# Reading a nanobody interface on a DUF4102 domain-containing protein

The target is a DUF4102 domain-containing protein from Gammaproteobacteria, and the binder is a nanobody whose residues are numbered straight along the chain shown.

Target sequence: MKLCARQVAASRPMVTPYKMTDGGGLYLEVNTNGSKAWRMKYRFGGKEKRLSFGMYPLVSLADAPIIFRRVSHEYIYGSKKY

Starting nanobody, the first current lead: QVQLQESGGGLVQAGSSLRLACAATGSIFGKLSFGWYRQAPGKQRGMVAIIYTIGFTYYADSVKGRFTISRDNAKNTVYLQMNSLKPEDTATYYCHAQKMDDDNEGAPPQHYWGQGTQVTVSS

Backbone model:
Amino acid sequence: MKLCARQVAASRPMVTPYKMTDGGGLYLEVNTNGSKAWRMKYRFGGKEKRLSFGMYPLVSLADAPIIFRRVSHEYIYGSKKY
Amino acid sequence: QVQLQESGGGLVQAGSSLRLACAATGSIFGKLSFGWYRQAPGKQRGMVAIIYTIGFTYYADSVKGRFTISRDNAKNTVYLQMNSLKPEDTATYYCHAQKMDDDNEGAPPQHYWGQGTQVTVSS
């Protein structure tokens, strides 16, 4: 199920960082200091890796899925460019 | 440690162009995504344009077709070419950089802000 603006606006820092999924591998990480980072996980060379491609609210809930689709495609399938 | 310094702001008339530059220090320029954000008095800071390490650019709807973000890795500099400026574009413009690729789950991404450059567009 996709995140909605109410869920994201209501999210608060906890004693440990936590994730709020938006589906398809996109998630918002809420850190203990209150920062909220848009992230995705991927695998490279047998290791799990993570990207962060923006911070909420500067990259909005509306923008994040659009950026995620393009960034994930280019990182997963266009790895030669890096 | 990365430091960001914006330049190129000023007072111009509507319809004019400006080019902002963001000079970055440090050896990790190629590992950073960059963005321009703007804030007018009484408003929240909003995204203008982002350029990722893979070259992908993303723009706010209000600036599409008028603004172009680019990066010059040889000069460690990111640019915002602003054409057809409108009074609504008046704001302080901030350069932002963020490390995209890290293994540090559970910690905030490393990110950096410039101090801002003022752009004023008169009618």

Every structure and every change in binding below is computed; none has been measured.

Design 1. Q: In the current lead, Y52 and Y58 both sit in CDR2. Y52 hydrogen-bonds to the backbone of the target's F53 and rests against F53, I67 and V71, while Y58 hydrogen-bonds to the target's D63 and lies on D63, I66 and I67. K99, in CDR3, only grazes the target's S52. Suppose someone swapped in Y52→L, Y58→I and K99→L together. Would that be an upgrade for binding?

A: No, a large downgrade, by prediction. L52 keeps only a slight touch on V71, I58 keeps only I67, and L99 still just grazes S52. Both tyrosine hydrogen bonds are gone, which aliphatic side chains cannot replace, and that probably matters, though the three mutations are not separated here. The current lead stays as it was.

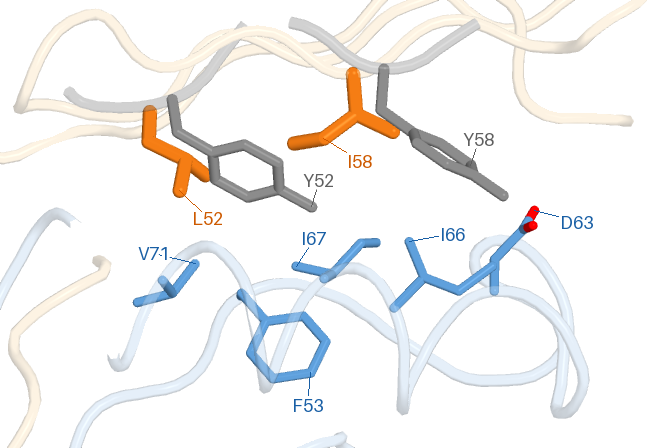
Close-up of Y52→L and Y58→I, with the old side chains gray, the new ones orange and the target's F53, D63, I66, I67 and V71 blue. Each close-up shows one of several predicted models, with close polar atoms joined by dashes; some don't hold up in repeat predictions, and the text doesn't count them.

Design 2. Q: F56, also in CDR2, lies against I67 and R70 on a helix of the target. Does F56→Y cost us anything in binding to the target?

A: No cost; predicted binding holds about level. Y56 rests on the same two residues, I67 and R70. The ring is kept and the added hydroxyl finds no new partner in the model, which fits a result this flat. The current lead does not change.

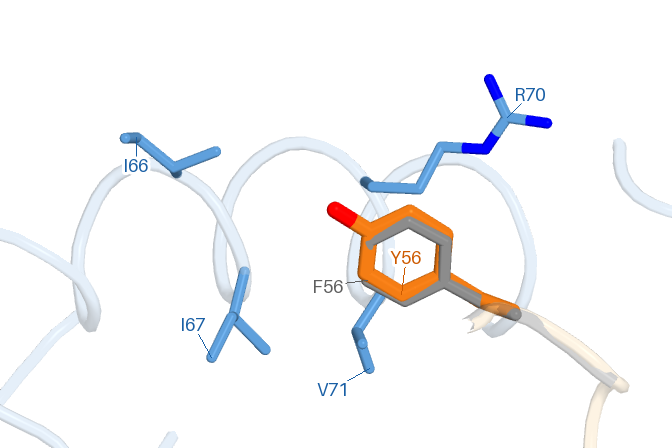
Close-up of F56→Y beside the target's I66, I67, R70 and V71.

Design 3. Q: Back to Y52, with its hydrogen bond to the backbone of F53 and its contacts with F53, I67 and V71. In CDR3, the backbone of G106 hydrogen-bonds to the target's E29, and the backbone of A107 to the target's R39. Does the set Y52→R, G106→N and A107→P compromise binding relative to the current lead?

A: Yes, it is predicted to compromise it badly. The model does not settle on a trustworthy arrangement, so no new contacts can be read for any of the three positions. One plausible factor is that R52 puts a charge where an aromatic ring had met the largely greasy F53, I67 and V71, but the mutations came together and the blame cannot be divided. The current lead is kept.

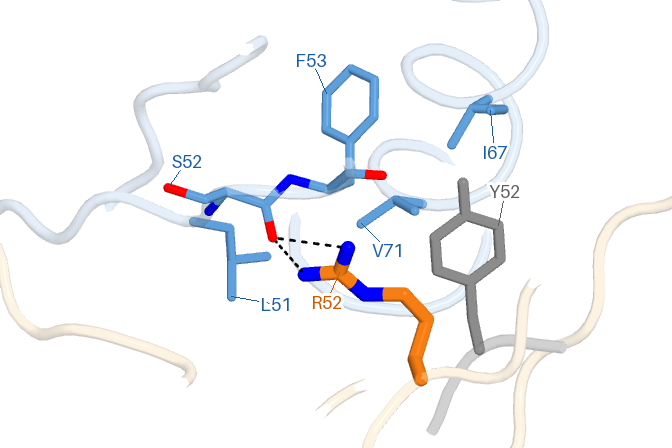
Close-up of Y52→R with the target's L51, S52, F53, I67 and V71.

Design 4. Q: E105 in CDR3 forms salt bridges with the target's K19 and R50 and lies against both, though it also sits near the like-charged E29. Suppose someone swapped in E105→D. Would that be an upgrade for binding?

A: No, more of a wash in the prediction. D105 keeps the salt bridge and contact with R50 but lets go of K19, and it is no longer listed near E29. The shorter side chain keeps its negative charge, which may be enough here. The current lead carries on unchanged.

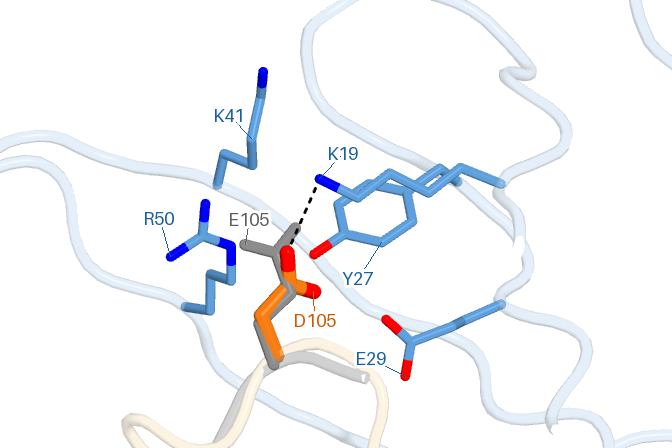
Close-up of E105→D with the target's K19, Y27, E29, K41 and R50.

Design 5. Q: I50 in CDR2 makes only light contact with the target's V59 and I67. Y58 has its hydrogen bond to D63 and its contacts with D63, I66 and I67. Q98 in CDR3 hydrogen-bonds to both the backbone and the side chain of the target's S52. Does combining I50→L, Y58→N and Q98→M cost us anything in binding to the target?

A: Yes, binding is predicted to be lost. L50 touches V59 and I67 as lightly as before, and N58 merely brushes I67. M98 gives up the hydrogen bonds but spreads over S52, F53, G54 and M55. The small, polar N58 cannot cover what the tyrosine ring covered, a likely part of the loss, although the trio hides each share. The current lead remains.

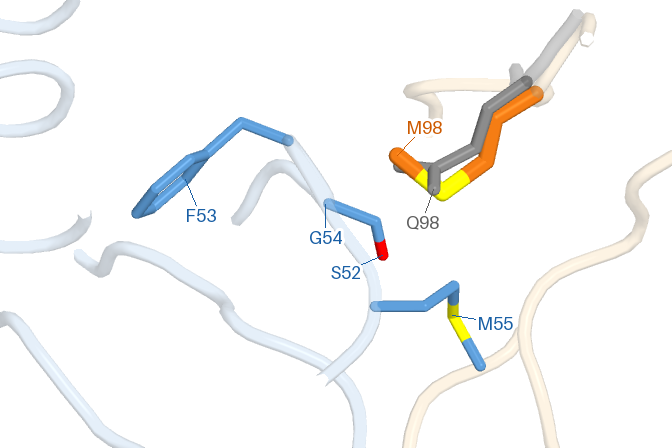
Close-up of Q98→M with the target's S52, F53, G54 and M55.

Design 6. Q: I54 in CDR2 lies against the target's E74, Y75 and Y82, near the end of the chain. Does I54→V compromise binding relative to the current lead?

A: No, it roughly matches it in the prediction. V54 still rests on E74 and Y75 and loses Y82. Valine is slightly smaller but just as nonpolar, so a small change in reach with little effect is unsurprising. The current lead stays in place.

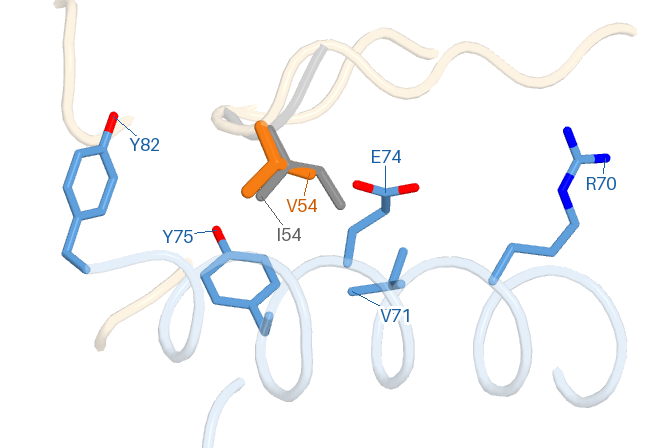
Close-up of I54→V with the target's R70, V71, E74, Y75 and Y82.

Design 7. Q: D103 in CDR3 makes a salt bridge with the target's K49, while its backbone hydrogen-bonds to R50, the next residue on the same strand. Suppose someone swapped in D103→E. Would that be an upgrade for binding?

A: No, the model calls it about even. E103 keeps the salt bridge with K49, but the backbone hydrogen bond to R50 disappears. The preserved negative charge probably accounts for much of the steadiness. The current lead is not replaced.

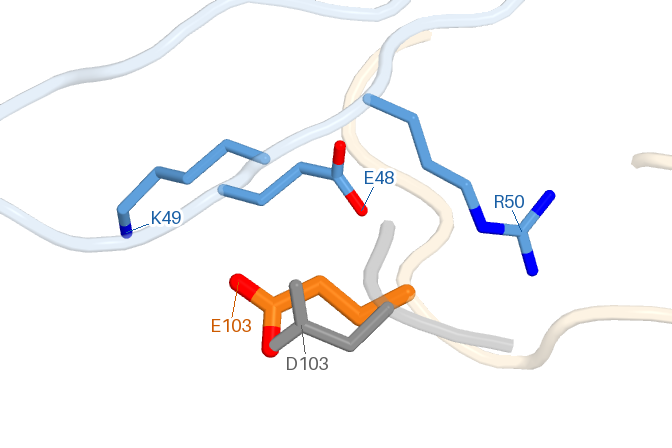
Close-up of D103→E with the target's E48, K49 and R50.

Design 8. Q: The same D103, with its salt bridge to K49 and backbone hydrogen bond to R50, can also lose its charge altogether. Does D103→Q cost us anything in binding to the target?

A: No real cost; predicted binding holds. Q103 has no salt bridge with K49, but its side chain hydrogen-bonds to the backbone of R50. One polar contact seems to stand in for another, which suggests that this position does not depend on a charge. The current lead goes forward as before.

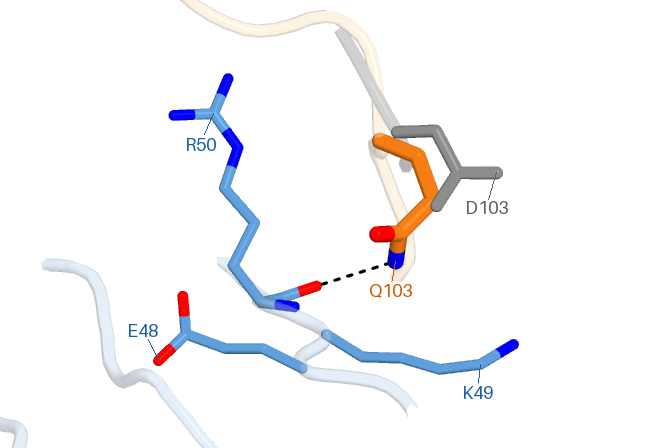
Close-up of D103→Q with the target's E48, K49 and R50.

Design 9. Q: Three familiar residues change at once: Y52, on F53, I67 and V71; E105, bridging K19 and R50; and G106, whose backbone hydrogen-bonds to E29. Does the set Y52→R, E105→S and G106→R compromise binding relative to the current lead?

A: Yes, severely, according to the prediction. Once more the model offers no arrangement firm enough to read contacts from. Arginine at 52 again swaps an aromatic ring for a charge, and S105 drops a negative charge that had faced two positive residues; either could contribute, and nothing here tells them apart. The current lead stands.

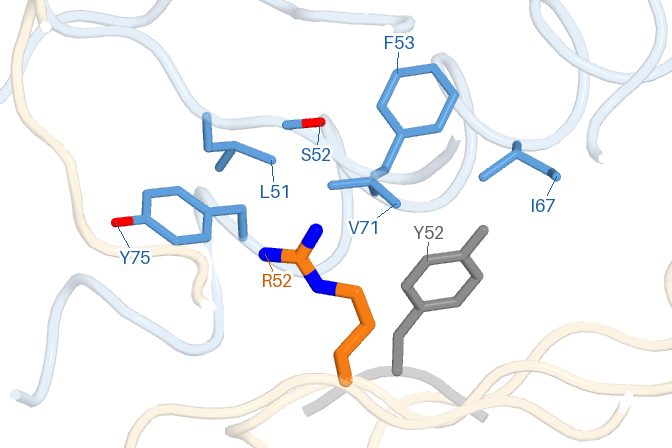
Close-up of Y52→R with the target's L51, S52, F53, I67, V71 and Y75.

Design 10. Q: I54 returns, still against E74, Y75 and Y82. Suppose someone swapped in I54→T. Would that be an upgrade for binding?

A: Yes, a predicted upgrade, and I54→T is carried into the new current lead. T54 hydrogen-bonds to E74 and still rests on E74 and Y75. Elsewhere P109 gains contact with R39, while Q98 loses its hydrogen bonds to S52 and G106 its backbone hydrogen bond to E29. Valine, close to threonine in size, brought no gain, so threonine's hydroxyl is the likelier source of the benefit.

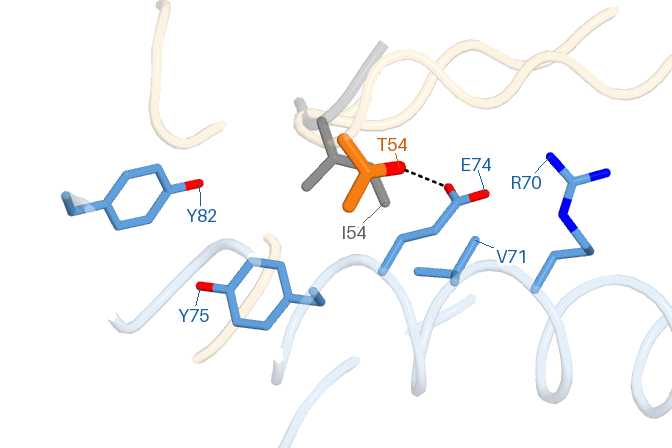
Close-up of I54→T with the target's R70, V71, E74, Y75 and Y82.

Design 11. Q: In the new lead, Y52 keeps its hydrogen bond to the backbone of F53 and its contacts with F53, I67 and V71. K99 still only skims S52, and E105 now lies on R50 with the like-charged E48 close by. Does combining Y52→M, K99→S and E105→Y cost us anything in binding to the target?

A: Yes, a great deal of binding is predicted to be lost. M52 holds F53 and V71 but not I67 or the hydrogen bond, S99 skims S52 as before, and Y105 rests on K19 and R50. Q98 regains its hydrogen bonds to S52, yet T54 loses the one to E74 and D101 the one to Y42. Methionine cannot replace tyrosine's hydrogen bond, a probable weakness, but the mutations are not isolated. The current lead holds its place.

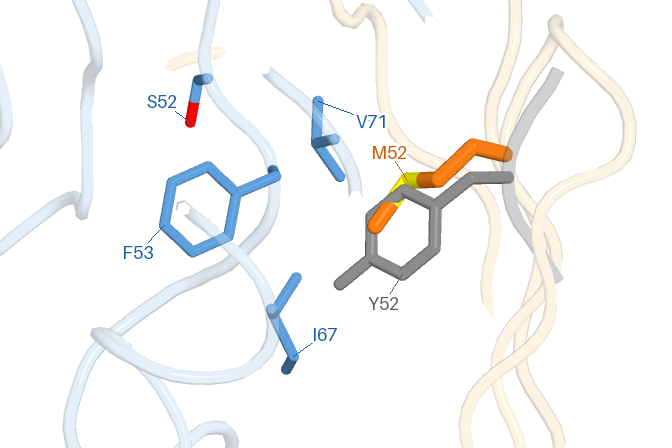
Close-up of Y52→M with the target's S52, F53, I67 and V71.

Design 12. Q: N104 in CDR3 meets the target through a backbone hydrogen bond to R50. Does N104→D compromise binding relative to the current lead?

A: No, it is predicted to match it closely. D104 gains a salt bridge with R50 and a backbone-to-backbone hydrogen bond with E48, and it lies against both residues. The new negative charge is attracted to R50 but sits near the like-charged E48, so the two effects may roughly cancel. The current lead is retained.

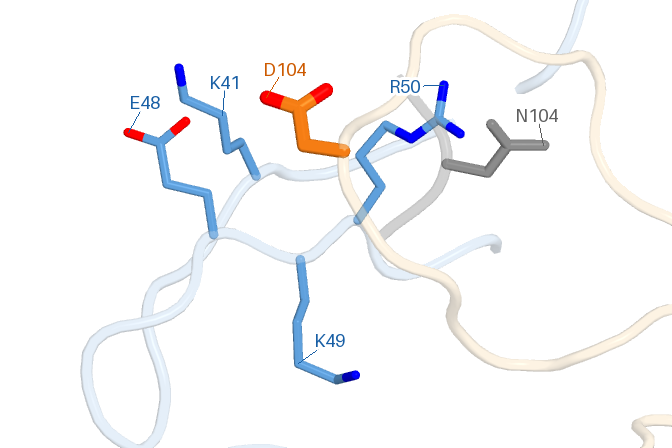
Close-up of N104→D with the target's K41, E48, K49 and R50, the old binder laid onto the new pose.

Design 13. Q: In the current lead, F56 lies on I67, R70 and V71, and Q98 only lightly meets the stretch from S52 to M55. D101, in CDR3, hydrogen-bonds to the target's Y42 and Y75 and rests on L51 and Y75. Suppose someone swapped in F56→Y, Q98→L and D101→E. Would that be an upgrade for binding?

A: No, more of a wash, as modelled. Y56 keeps R70 and V71, L98 settles on S52, F53 and G54, and E101 keeps Y75 but loses Y42 and L51. Gains at 98 may be offset by losses at 101, though the trio does not prove it. The current lead remains the reference.

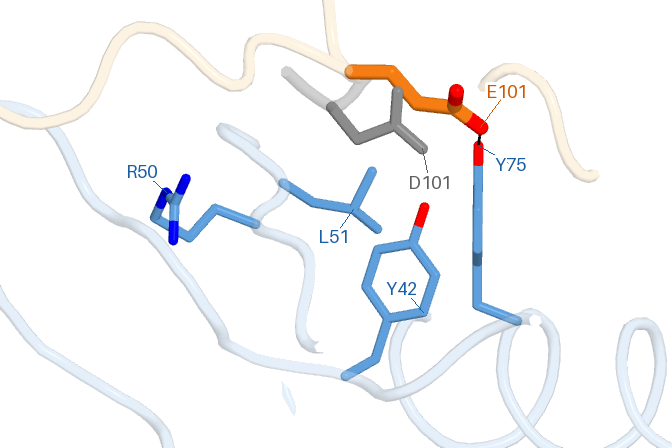
Close-up of D101→E with the target's Y42, R50, L51 and Y75.

Design 14. Q: S33 in CDR1 has no lasting contact with the target. F56 lies on I67, R70 and V71, and Q98 touches S52 to M55 only lightly. Does combining S33→N, F56→Y and Q98→L cost us anything in binding to the target?

A: No, it is predicted to gain binding, and all three mutations enter the new current lead. N33 hydrogen-bonds to the backbone of S52, Y56 keeps all three of its contacts, and L98 rests on S52 and G54. M100 also gains V71, and H111 gains M55. Asparagine's polar side chain adds a hydrogen bond that S33 did not make, a plausible help, but no design tests it alone.

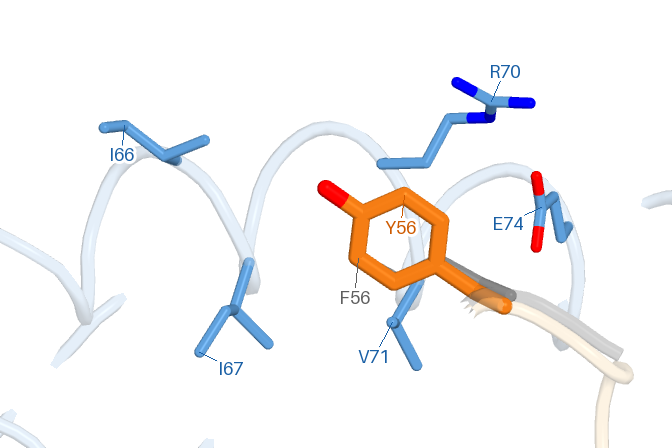
Close-up of F56→Y with the target's I66, I67, R70, V71 and E74.

Design 15. Q: K99 in CDR3 has never done more than graze S52. Does K99→P compromise binding relative to the current lead?

A: No, the prediction puts it about level. P99 makes the same faint contact with S52. A side chain this far from the target has little to lose, which likely explains the flat result. The current lead is untouched.

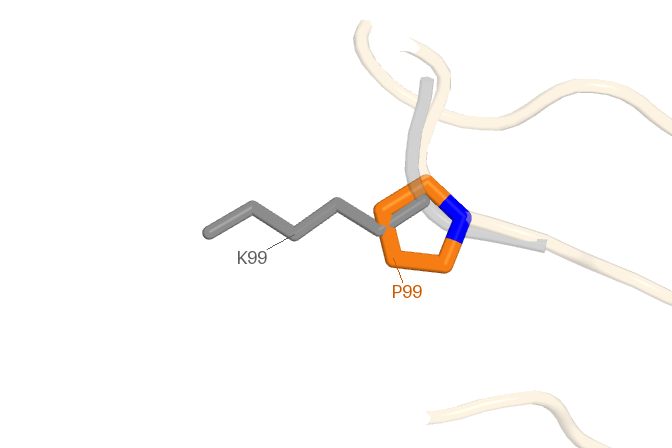
Close-up of K99→P, where no target residue is close enough to be drawn.

Design 16. Q: E105 in the current lead makes only slight contact with R50. Suppose someone swapped in E105→R. Would that be an upgrade for binding?

A: No, a downgrade in predicted binding. R105 lies against R50 with K19 also near, so positive charge now faces positive charge, a likely source of trouble. N33 also loses its hydrogen bond to the backbone of S52, and D101 loses Y42, while L98 gains F53. The current lead is not displaced.

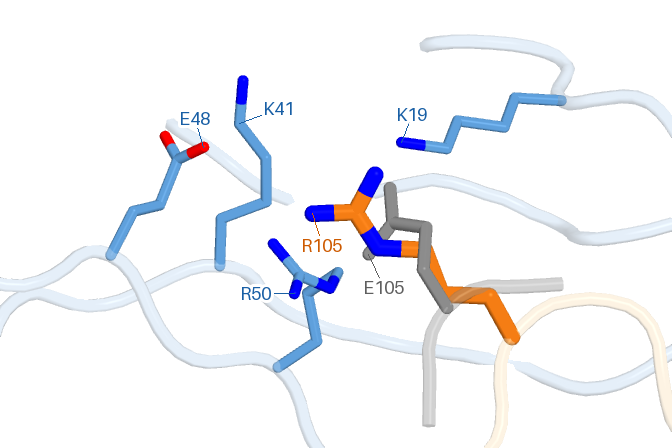
Close-up of E105→R with the target's K19, K41, E48 and R50.

Design 17. Q: D101 hydrogen-bonds to Y42 and Y75 and also rests on L51. G106 lightly touches P17 and R50, and P109, also in CDR3, lies on A37, R39 and M55. Does combining D101→N, G106→P and P109→G cost us anything in binding to the target?

A: Yes, binding is predicted to be lost. N101 keeps only the hydrogen bond to Y75, P106 rests on P17, and G109 has no lasting contact. The hydrogen bond from N33 and the salt bridge from D102 to R39 also vanish, despite new contacts from Y56, H96 and L98. Glycine has no side chain to cover P109's old surface, a probable part of the loss, but the three changes remain entangled. The current lead survives.

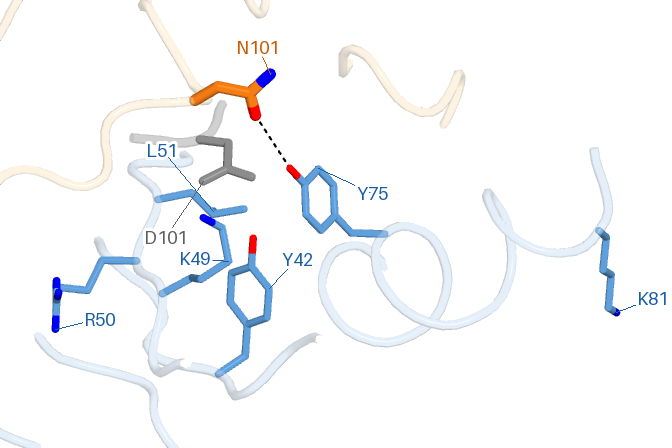
Close-up of D101→N with the target's Y42, K49, R50, L51, Y75 and K81.

Design 18. Q: G106, with its faint contacts to P17 and R50, now changes on its own. Does G106→Y compromise binding relative to the current lead?

A: Yes, the prediction says it does. Y106 rests on P17, Y18 and E29, and its backbone hydrogen-bonds to E29, so contacts at the site itself increase. Yet N33 loses its hydrogen bond to S52 and D101 loses Y42. A bulky ring in place of glycine may push neighboring contacts out of place, although the contacts alone do not settle it. The current lead is kept.

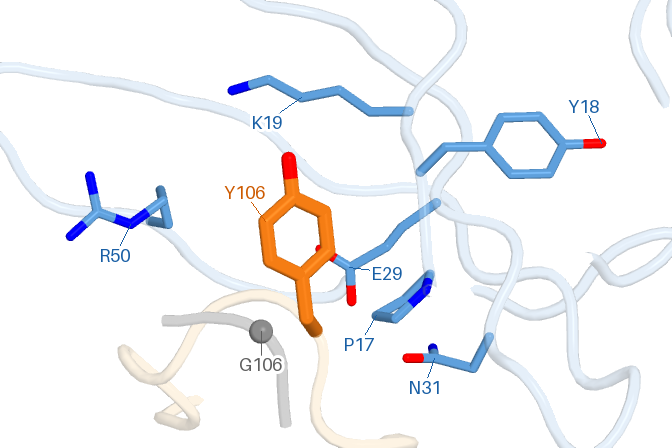
Close-up of G106→Y with the target's P17, Y18, K19, E29, N31 and R50.

Design 19. Q: P109 lies on A37, R39 and M55. Suppose someone swapped in P109→A. Would that be an upgrade for binding?

A: No, a predicted downgrade. A109 keeps only M55, as might be expected of a smaller side chain. N33 and D101 again lose their hydrogen bonds to S52 and Y42, while T53 gains one to Y75 and L98 gains F53. The current lead stays.

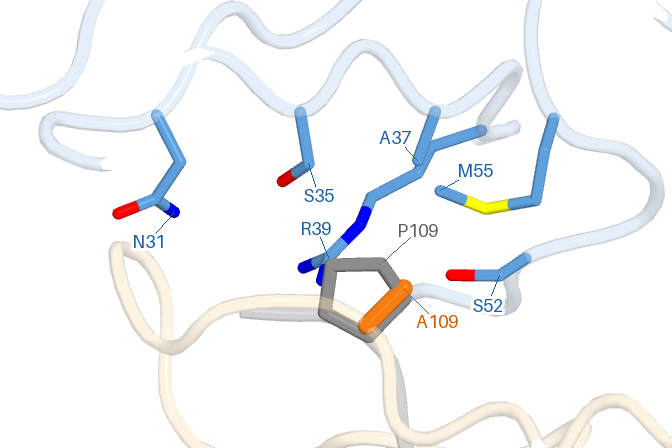
Close-up of P109→A with the target's N31, S35, A37, R39, S52 and M55.

The best design overall is therefore design 14, which combines I54→T with S33→N, F56→Y and Q98→L. It is predicted to bind far better than the starting nanobody.

Final nanobody: QVQLQESGGGLVQAGSSLRLACAATGSIFGKLNFGWYRQAPGKQRGMVAIIYTTGYTYYADSVKGRFTISRDNAKNTVYLQMNSLKPEDTATYYCHALKMDDDNEGAPPQHYWGQGTQVTVSS

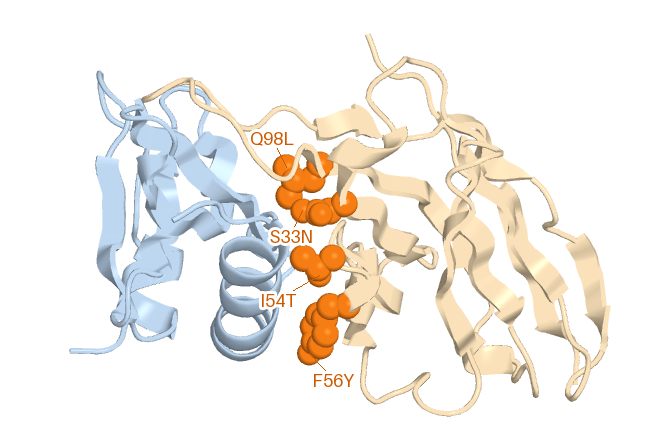
The whole final complex, with the target pale blue, the binder pale orange and the side chains that differ from the start shown as orange spheres.

What does this target want from a binder? The predictions favor tyrosines at 52 and 58 in CDR2, where a ring covers the target's helix and a hydroxyl reaches the backbone of F53 or the side chain of D63. Every design that replaced either one fell, though always in company with other mutations. Position 54 is clearer: a small side chain with a hydroxyl, able to reach E74, is favored over a purely greasy one. At 56 an aromatic ring is the safe choice, and phenylalanine and tyrosine look interchangeable when tested alone.

In CDR3, the modelled lead uses D101 to reach Y42 and Y75, and D102 to meet R39 and R50. Keeping D101 looks prudent, but its replacements were only tried in groups. Position 103 accepts aspartate, glutamate or glutamine, 104 accepts asparagine or aspartate, and 99 hardly matters in the one design that changed it alone. At 105, aspartate serves as well as glutamate, while arginine beside K19 and R50 is best avoided. Glycine at 106 and proline at 109 are worth keeping, since a single replacement at each was predicted to weaken binding.

Asparagine at 33 and leucine at 98 belong to the best design, but they arrived together, so their separate worth is open. Y37, R45 and W113 in the framework all rest on L58 and were never varied, so their importance is untested. A last caution from designs 16 to 19 is that new contacts at one site can accompany losses elsewhere: all four lost the hydrogen bond from N33, and all four were predicted to be worse.